Q: The target is a putative amoebiasin-2 from Entamoeba invadens: MNISLLFVLLIGAFSVKTRLTEKENEKVIKVKLEDTIEINVRTNPTTGYDWNMKLNNAKLILSSDTTTAVPHEPSMVGFPSDRLFVLKPQEPGTTIIELNYIRPWMPDNAARKLKYTIIIQ
The starting binder is a nanobody: QVQLVESGGGLVQAGGSLRLSCAASGITSIIKANGWYRQAPGKERELVAGIMRTTDATYYADSVKGRFTISRDNAKNTVYLQMNSLKPEDTAVYYCAAYRLIINLKRYWGQGTQVTVSS

Co-folded model of the target and the binder:
Amino acid sequence: MNISLLFVLLIGAFSVKTRLTEKENEKVIKVKLEDTIEINVRTNPTTGYDWNMKLNNAKLILSSDTTTAVPHEPSMVGFPSDRLFVLKPQEPGTTIIELNYIRPWMPDNAARKLKYTIIIQ
Amino acid sequence: QVQLVESGGGLVQAGGSLRLSCAASGITSIIKANGWYRQAPGKERELVAGIMRTTDATYYADSVKGRFTISRDNAKNTVYLQMNSLKPEDTAVYYCAAYRLIINLKRYWGQGTQVTVSS
């Protein structure tokens, strides 16, 4: 095994999780092809709103979409949740991720919009 | 994909009640919300009511608030519209809608059911 192959294996074994939230809205984020992108955003579907994701190409794919209640007293109702999107790069290039916080029956009336520009290297 | 079939329409006198049903089939796990729309002759299709599948949060148009109730039975994959105190102005074809909200919103429509309210 040559030194170059061993070096590549060590890099490949430590894929980076790039964690994004509302704070990275309108940012440009550079990732490697082997990285994972996590987007964690607050949602409260008891209000009739939730996030709709749009991708402008297939260079990223959505691999997971989960919702977890924010810790709260068991008797509480109407509590918020965290929605976690996990995306995987497929090929080098640029993808735009848009998240629109909408009521599904009124999709043109977003209460909030998020945009991330992902450069896959 | 998802297919929606409405039922329960018909002729009713003003002040009466009707209950519409919308049965979903196909890949129903992708549905995140449902809606009811209506279209009167010569008018645009308008939103009447909406409901979130996971939380039962609801929306009503002002013209029907207090008279109409949207509800859902997830075990039956069915959405209902209870219409009380009906008026001639409620005469329309009523359409059920379902929404997929992951990776580009998509809206699915039923075929419609006629509601006619006579004075």
């Amino acid at each position: 095994m040559n030194i170059s192959l061993l070096f590549v294996l060590l890099i490949g074994a430590f894929s980076v999780k790039t964690r994004l939230t509302e704070k990275e809205n309108e940012k440009v984020i550079k990732v490697k092809l082997e990285d994972t992108i996590e987007i964690n955003v607050r949602t409260n579907p008891t209000t009739g709103y939730d996030w709709n994701m749009k991708l402008n190409n297939a260079k990223l794919i959505l691999s997971s979409d989960t919702t977890t209640a924010v810790p709260h007293e068991p008797s509480m109702v109407g509590f918020p949740s965290d929605r976690l999107f996990v995306l995987k790069p497929q090929e080098p290039g640029t993808t735009i991720i848009e998240l629109n916080y909408i009521r599904p029956w009124m999709p043109d009336n977003a209460a909030r919009k998020l945009k991330y520009t992902i450069i896959i290297q | 994909q998802v297919q929606l079939v409405e039922s329960g329409g018909g002729l009713v006198q003003a002040g009466g009640s009707l209950r519409l049903s919308c049965a979903a089939s196909g890949i129903t796990s992708i549905i995140k919300a449902n809606g009811w729309y209506r279209q009167a002759p010569g008018k645009e299709r308008e939103l009447v009511a909406g409901i979130m599948r996971t939380t039962d949060a609801t929306y009503y148009a002002d013209s029907v608030k207090g008279r109409f109730t949207i509800s859902r039975d997830n075990a039956k994959n069915t959405v209902y519209l209870q219409m009380n105190s009906l008026k001639p102005e409620d005469t329309a074809v009523y359409y059920c809608a379902a929404y997929r909200l992951i990776i580009n919103l998509k809206r699915y429509w039923g075929q419609g059911t006629q509601v006619t309210v006579s004075s």
Where do they meet?

A: With each chain numbered sequentially, binder CDR2 and nearby residues cover target Pro45, Thr46 and the Pro104–Trp105–Met106 loop. CDR3 reaches that loop and runs along the target strand containing Asn52 and Met53. Every structure, and every verdict on stronger, weaker or unchanged binding, comes from computation rather than measurement. Each mutant is built on and compared with the baseline, the best design so far.

Q: What do p.Ile51Tyr, p.Ala57Gln and p.Leu101Gln do together? Binder Ile51 grazes target Trp105, Ala57 rests on target Thr46, and Leu101 lies against target Asp50, Asn52, Ile102 and Pro104.

A: The modelled interface deteriorates sharply. Both glutamines gain hydrogen bonds to target backbone, but Gln101 packs only against target Asn52. Lost nonpolar contact may outweigh those bonds, though Tyr51, still peripheral, could also contribute.

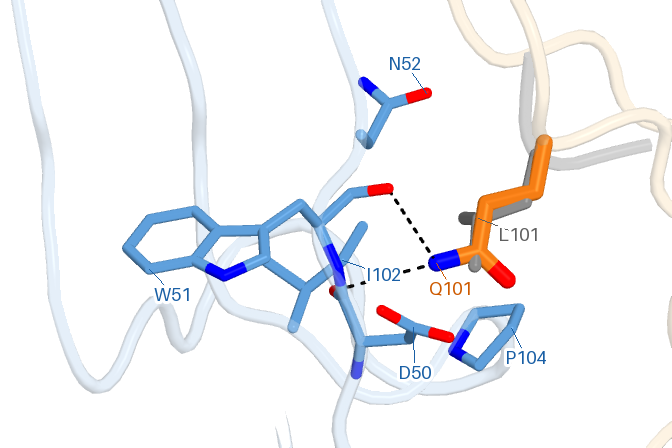
Binder p.Leu101Gln near target Asp50, Asn52, Ile102 and Pro104, with the old side chain gray, the new orange and target residues blue. Each close-up shows one of several predicted models, with close polar atoms joined by dashes; some don't hold up in repeat predictions, and the text doesn't count them.

Q: Binder Ile103 touches target Met53, Leu55 and Leu62. How does p.Ile103Val fare?

A: Its rank is essentially unchanged, so the baseline stays. The shorter valine keeps both target leucines and loses Met53, suggesting that this contact is dispensable.

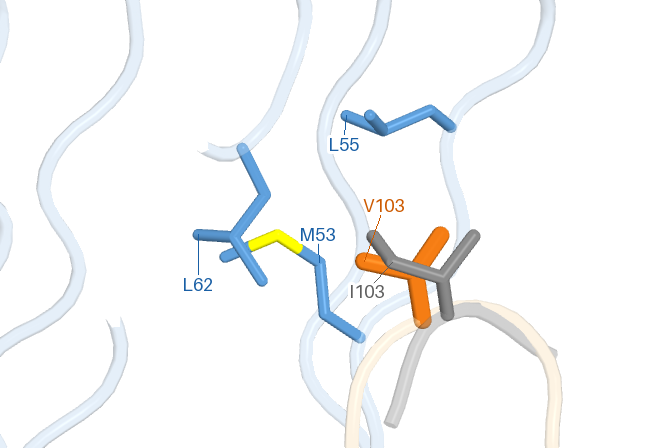
Binder p.Ile103Val beside target Met53, Leu55 and Leu62.

Q: What about p.Gly50Leu, where the binder's glycine just brushes target Trp105?

A: The calculation strongly disfavors it and finds no reliable binding arrangement. Glycine's lack of a side chain may leave room that the target's tryptophan needs.

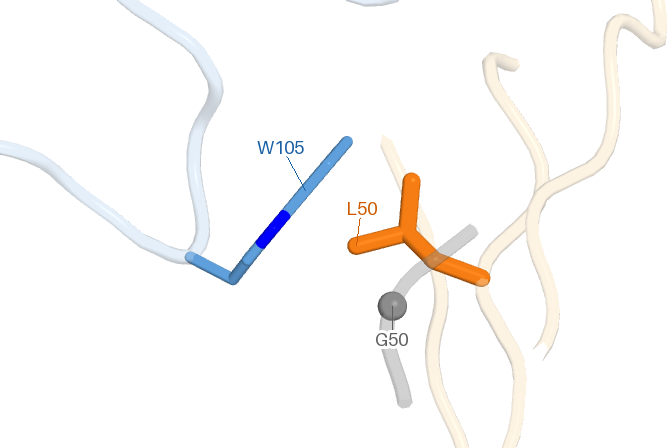
Binder p.Gly50Leu beside target Trp105.

Q: Take p.Leu101Gln, p.Asn104Tyr and p.Leu105Phe. Binder Leu101 has its contacts around target Ile102, and Asn104 pairs backbones with target Met53. Leu105 touches target Pro104 and Pro107, its backbone bonding to target Asn52.

A: This mutant ranks lower. Tyr104 keeps its pairing and adds packing and a hydrogen bond at target Leu55. Phe105 packs more widely but loses its hydrogen bond, and Gln101 again retains only target Asn52. Either loss could be responsible.

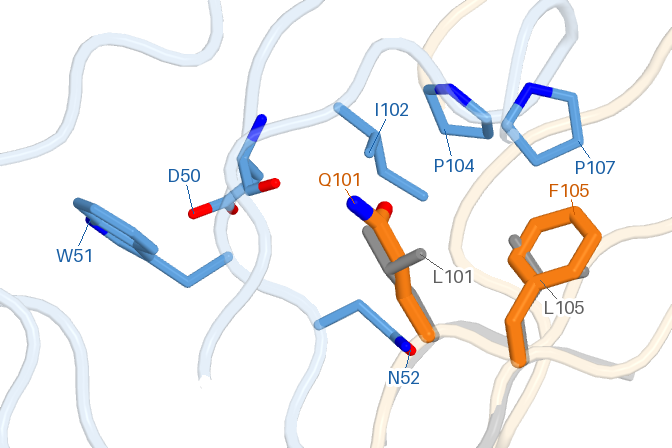
Binder p.Leu101Gln and p.Leu105Phe near target Asn52, Ile102, Pro104 and Pro107.

Q: And p.Met52Arg, p.Thr55Gly and p.Asn104Ser? Binder Met52 sits against target Gly48, Pro104 and Trp105. Thr55 touches target Pro45 and Thr46, hydrogen-bonding to the proline's backbone, and Asn104 pairs with target Met53.

A: It ranks far lower, with no trustworthy placement on the target. Arginine brings charge to a largely nonpolar spot and glycine removes a hydroxyl. Both are plausible costs, but the three mutations cannot be separated.

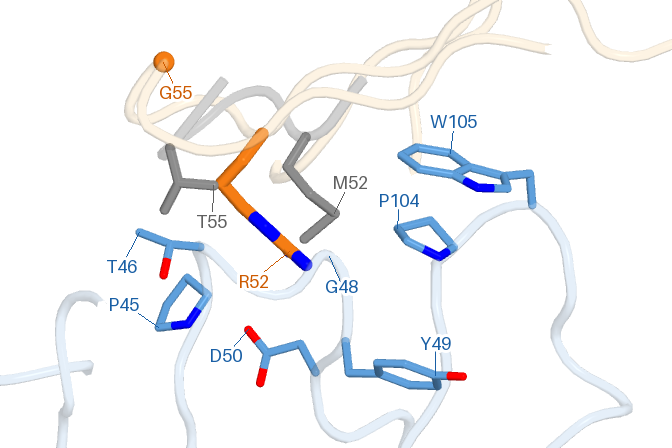
Binder p.Met52Arg and p.Thr55Gly near target Pro45, Thr46, Pro104 and Trp105.

Q: Suppose the mutations are p.Met52Tyr, p.Thr54Trp and p.Leu105His. Binder Met52 and Leu105 both meet the target's Pro104 loop, while Thr54 skims target Pro45.

A: The calculation disfavors them. Tyr52 hydrogen-bonds to target Asp50 but leaves Gly48 and Trp105, and Trp54 finds no stable partner. His105 trades packing on target Pro104 for a bond to its backbone. Binder Lys32 also approaches the similarly charged target Arg83. The new polar bonds may not repay the lost packing and possible repulsion.

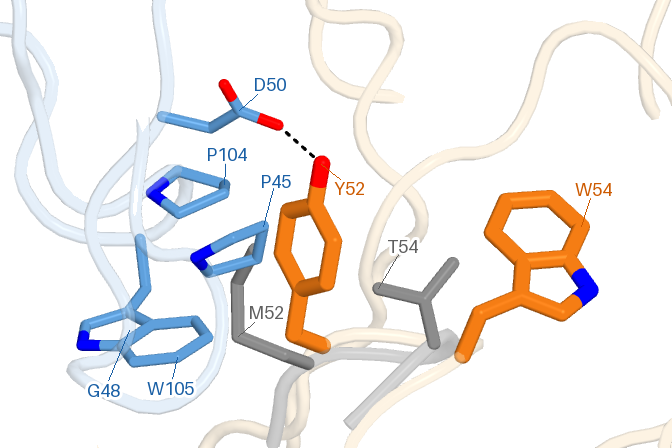
Binder p.Met52Tyr and p.Thr54Trp near target Pro45, Asp50, Pro104 and Trp105.

Q: How about p.Tyr59Pro, p.Ile102Met and p.Ile103Leu? Binder Tyr59 covers target Trp105 and Met106, Ile102 hardly reaches target Leu62, Asp65 and Arg83, and Ile103 touches target Met53, Leu55 and Leu62.

A: The modelled interface deteriorates. Met102 reaches target Asp65 and Leu103 loses target Leu62. Pro59 and binder Leu47 both lose target Met106, while binder Ala33 loses target Trp105. Proline, small and poorly suited to strands, may loosen the enclosure around that loop.

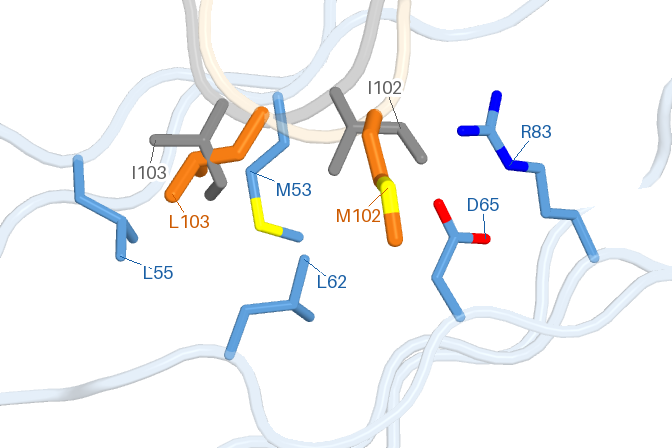
Binder p.Ile103Leu and p.Ile102Met near target Met53, Leu55, Leu62 and Asp65.

Q: What does p.Ile103Thr do, given the isoleucine's contacts with target Met53, Leu55 and Leu62?

A: The calculation is about neutral, and the baseline stands. Threonine keeps only target Leu62, so side-chain packing here appears to contribute little.

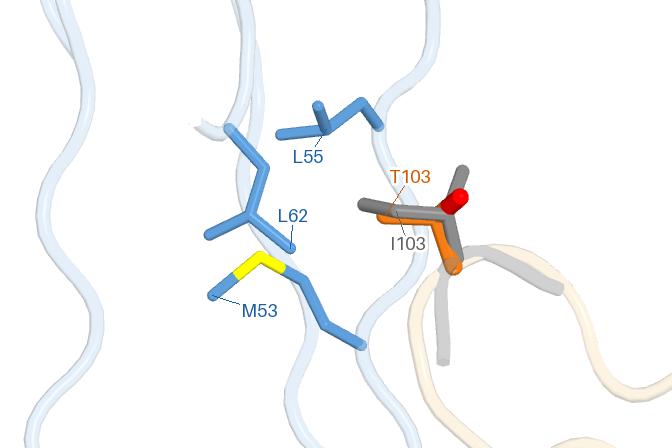
Binder p.Ile103Thr beside target Met53, Leu55 and Leu62.

Q: Consider p.Met52Arg, p.Thr55Ser and p.Ile102Val. Binder Met52 touches target Gly48, Pro104 and Trp105, Thr55 bonds to target Pro45, and Ile102 makes only glancing contact.

A: They are heavily disfavored, and the predicted placement is again unreliable. Serine preserves the hydroxyl and valine is a mild substitution, so suspicion falls on Arg52, although it is never tested alone.

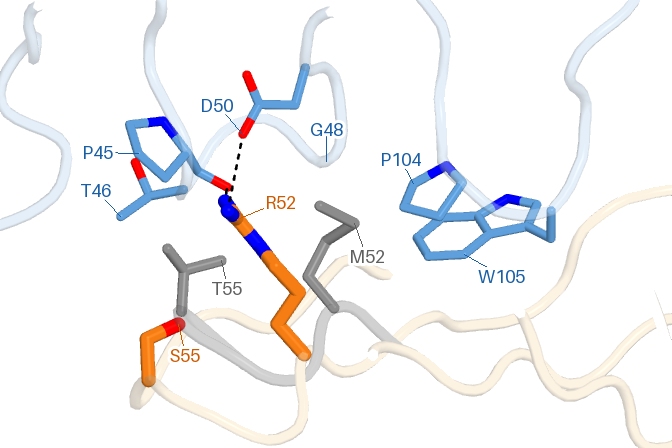
Binder p.Met52Arg and p.Thr55Ser near target Pro45, Thr46, Pro104 and Trp105.

Q: What of p.Tyr59Trp, p.Tyr99Phe and p.Ile103Leu? Binder Tyr59 covers target Trp105 and Met106, Tyr99 meets target Pro104 and Trp105, and Ile103 touches target Met53, Leu55 and Leu62.

A: The modelled interface improves, and all three enter the baseline. Each keeps its predecessor's partners, while binder framework Tyr37 gains a hydrogen bond to the backbone of target Trp105. A broader ring at 59 and a less polar one at 99 may seat the loop better, but no single mutation can claim the credit.

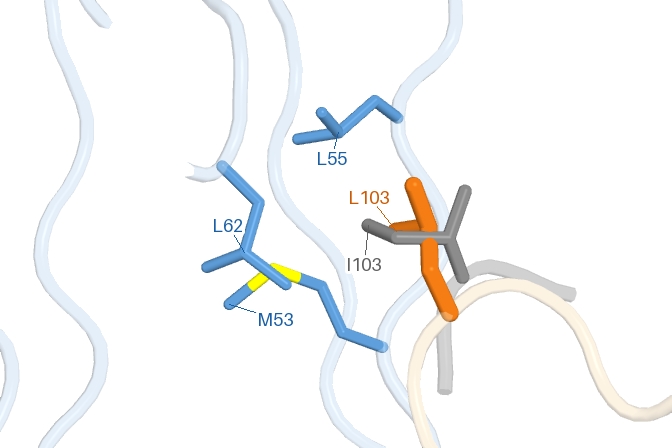
Binder p.Ile103Leu beside target Met53, Leu55 and Leu62.

Q: Binder Trp59 now lies on target Trp105 and Met106. What happens with p.Trp59Leu?

A: The mutant ranks lower. Leucine touches target Arg103 and Trp105 but misses Met106, as proline did. A large aromatic ring seems better able to span the tryptophan and methionine.

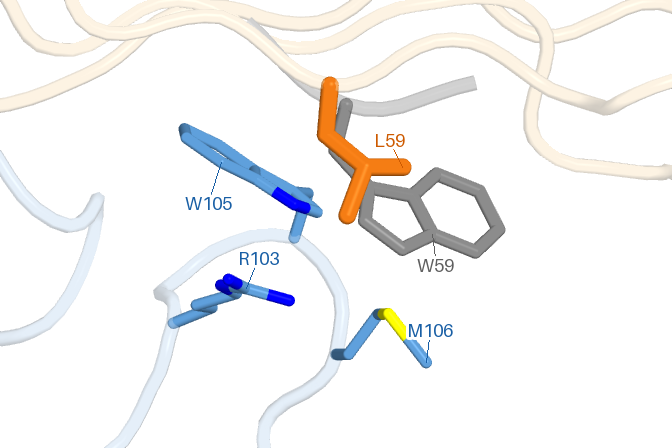
Binder p.Trp59Leu beside target Arg103, Trp105 and Met106.

Q: And p.Met52Val, p.Thr54Leu and p.Leu105Phe? In this baseline, binder Met52 contacts target Pro45, Gly48, Pro104 and Trp105, Thr54 skims target Pro45, and Leu105 touches target Pro104 and Pro107.

A: The combination is disfavored by the calculation. Leu54 settles on target Pro45 and Phe105 preserves the leucine's contacts, but Val52 loses both target Pro45 and Pro104. Binder Leu101 also loses a backbone hydrogen bond to target Arg83. Valine's short reach is one possible cause.

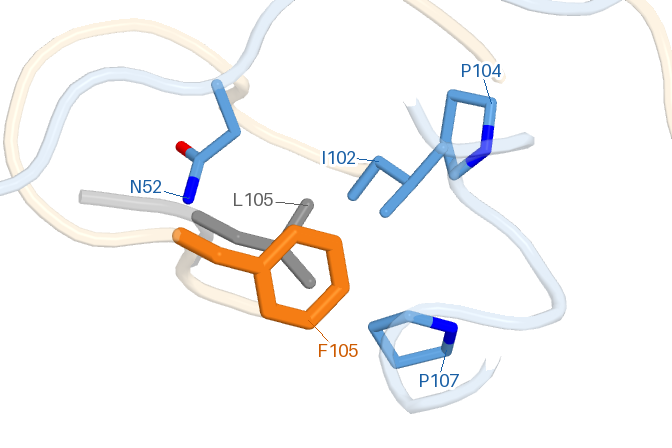
Binder p.Leu105Phe near target Asn52, Ile102, Pro104 and Pro107.

Q: Binder Ile102 only grazes target Leu62 and Asp65. What comes of p.Ile102Gly?

A: It ranks higher and becomes the baseline. The glycine's backbone hydrogen-bonds to target Asn52 and to the backbone of target Met53, although binder Leu101 gives up its bond to target Arg83. Dropping a little-used side chain probably frees CDR3 to fit against the strand.

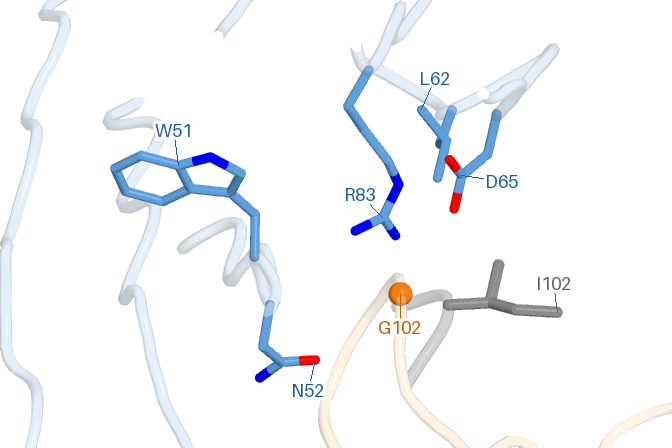
Binder p.Ile102Gly near target Trp51, Asn52, Leu62 and Asp65.

Q: How does p.Ile51Ser compare, where the binder's isoleucine scarcely meets target Trp105?

A: The modelled interface holds steady, and the mutation is not kept. Serine is just as marginal a contact, so this side chain seems to offer the target little.

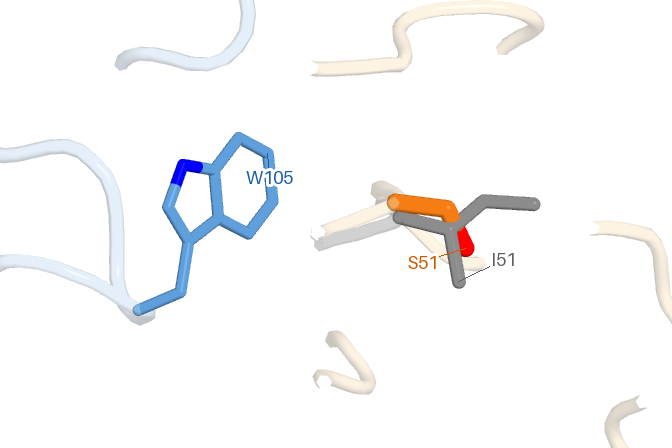
Binder p.Ile51Ser beside target Trp105.

Q: Take p.Thr54Asn, p.Leu101Phe and p.Gly102Ile. Binder Thr54 skims target Pro45, Leu101 touches target Asp50, Asn52, Ile102 and Pro104, and Gly102 bonds to target Asn52 and Met53.

A: Here the modelled interface deteriorates. Asn54 has no consistent contact, and Phe101 adds target Trp51. Binder Ile102 keeps the Met53 pairing and touches target Asp65, but lacks the Asn52 bond. Reversing the glycine gain is the likeliest cost.

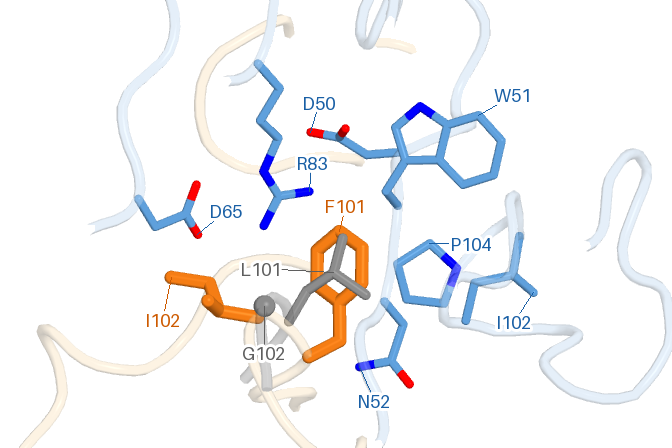
Binder p.Leu101Phe and p.Gly102Ile near target Trp51, Asn52, Asp65 and Ile102.

Q: What does p.Leu101Phe do alone, in the leucine's place against target Asp50, Asn52, Ile102 and Pro104?

A: It ranks about level, leaving the baseline in place. Phenylalanine keeps those partners and adds target Trp51, while binder Leu103 and Asn104 gain hydrogen bonds to target Asn52 and Leu55, respectively. The contacts do not explain why this brings no gain. The result does point to the other two mutations for the preceding loss.

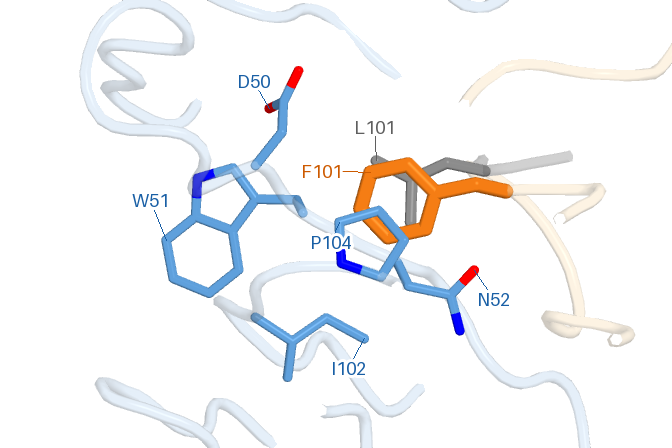
Binder p.Leu101Phe near target Asp50, Trp51, Asn52, Ile102 and Pro104.

Q: How does p.Gly50Leu fare on the current baseline, where the glycine still just brushes target Trp105?

A: It ranks far lower. Leucine packs against target Trp105, and binder Leu101 regains its bond to target Arg83. However, binder Ala33 loses target Pro104 and Trp105, and Tyr37 loses its hydrogen bond. The added bulk apparently pushes the target loop out of its seat.

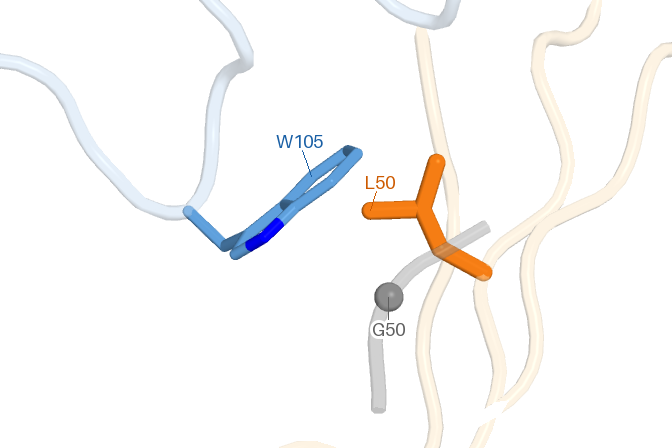
Binder p.Gly50Leu next to target Trp105.

Q: What about p.Leu101Lys, p.Gly102Thr and p.Leu103Arg? Binder Leu101 sits by target Ile102 and Pro104, Gly102 bonds to the target strand, and Leu103 touches target Met53, Leu55 and Leu62.

A: The calculation strongly disfavors this mutant. All three positions keep only faint contact, and the hydrogen bonds from 102 disappear. Two charges on largely nonpolar patches, together with the loss of glycine, probably dislodge this stretch of CDR3.

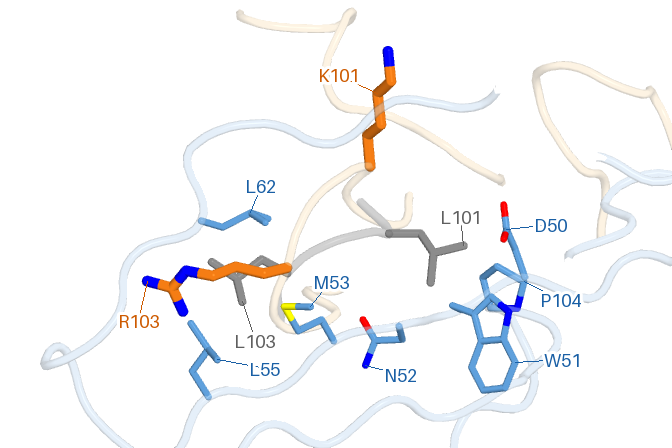
Binder p.Leu101Lys and p.Leu103Arg near target Asn52, Met53, Leu55, Leu62 and Pro104.

Q: Which design is best overall?

A: The one carrying p.Tyr59Trp, p.Tyr99Phe, p.Ile102Gly and p.Ile103Leu. It ranks far higher than the start, with a confidently predicted interface.
Its sequence is: QVQLVESGGGLVQAGGSLRLSCAASGITSIIKANGWYRQAPGKERELVAGIMRTTDATWYADSVKGRFTISRDNAKNTVYLQMNSLKPEDTAVYYCAAFRLGLNLKRYWGQGTQVTVSS

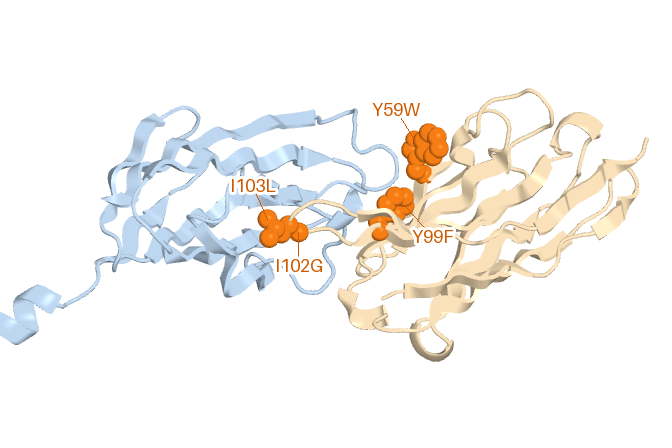
The whole final complex, with the target pale blue, the binder pale orange and side chains that differ from the start as orange spheres.

Q: What does this target want from a binder?

A: The predictions favor a roomy, mostly nonpolar cradle for target Pro104, Trp105 and Met106. Binder Ala33, Leu47, Met52, Trp59 and Phe99 line it, and Tyr37 supplies a hydrogen bond. A large aromatic at 59 and glycine at 50 have the clearest support. Flexible methionine seems to suit 52, while binder Thr55 and Ala57 hold target Pro45 and Thr46.

They also favor backbone hydrogen bonds from binder 102, 104 and 105 to target Asn52 and Met53, with glycine at 102. Binder 101 accepts leucine or phenylalanine, 103 tolerates several modest uncharged side chains, and 51 tolerates serine.

The predictions argue against bulk at binder 50 and leucine at 59. Less certainly, since these appear only in combinations, they disfavor proline at 59, glutamine at 101, and positive charge at 52, 101 or 103. Extra hydrogen bonds do not appear to make up for lost packing against the target loop.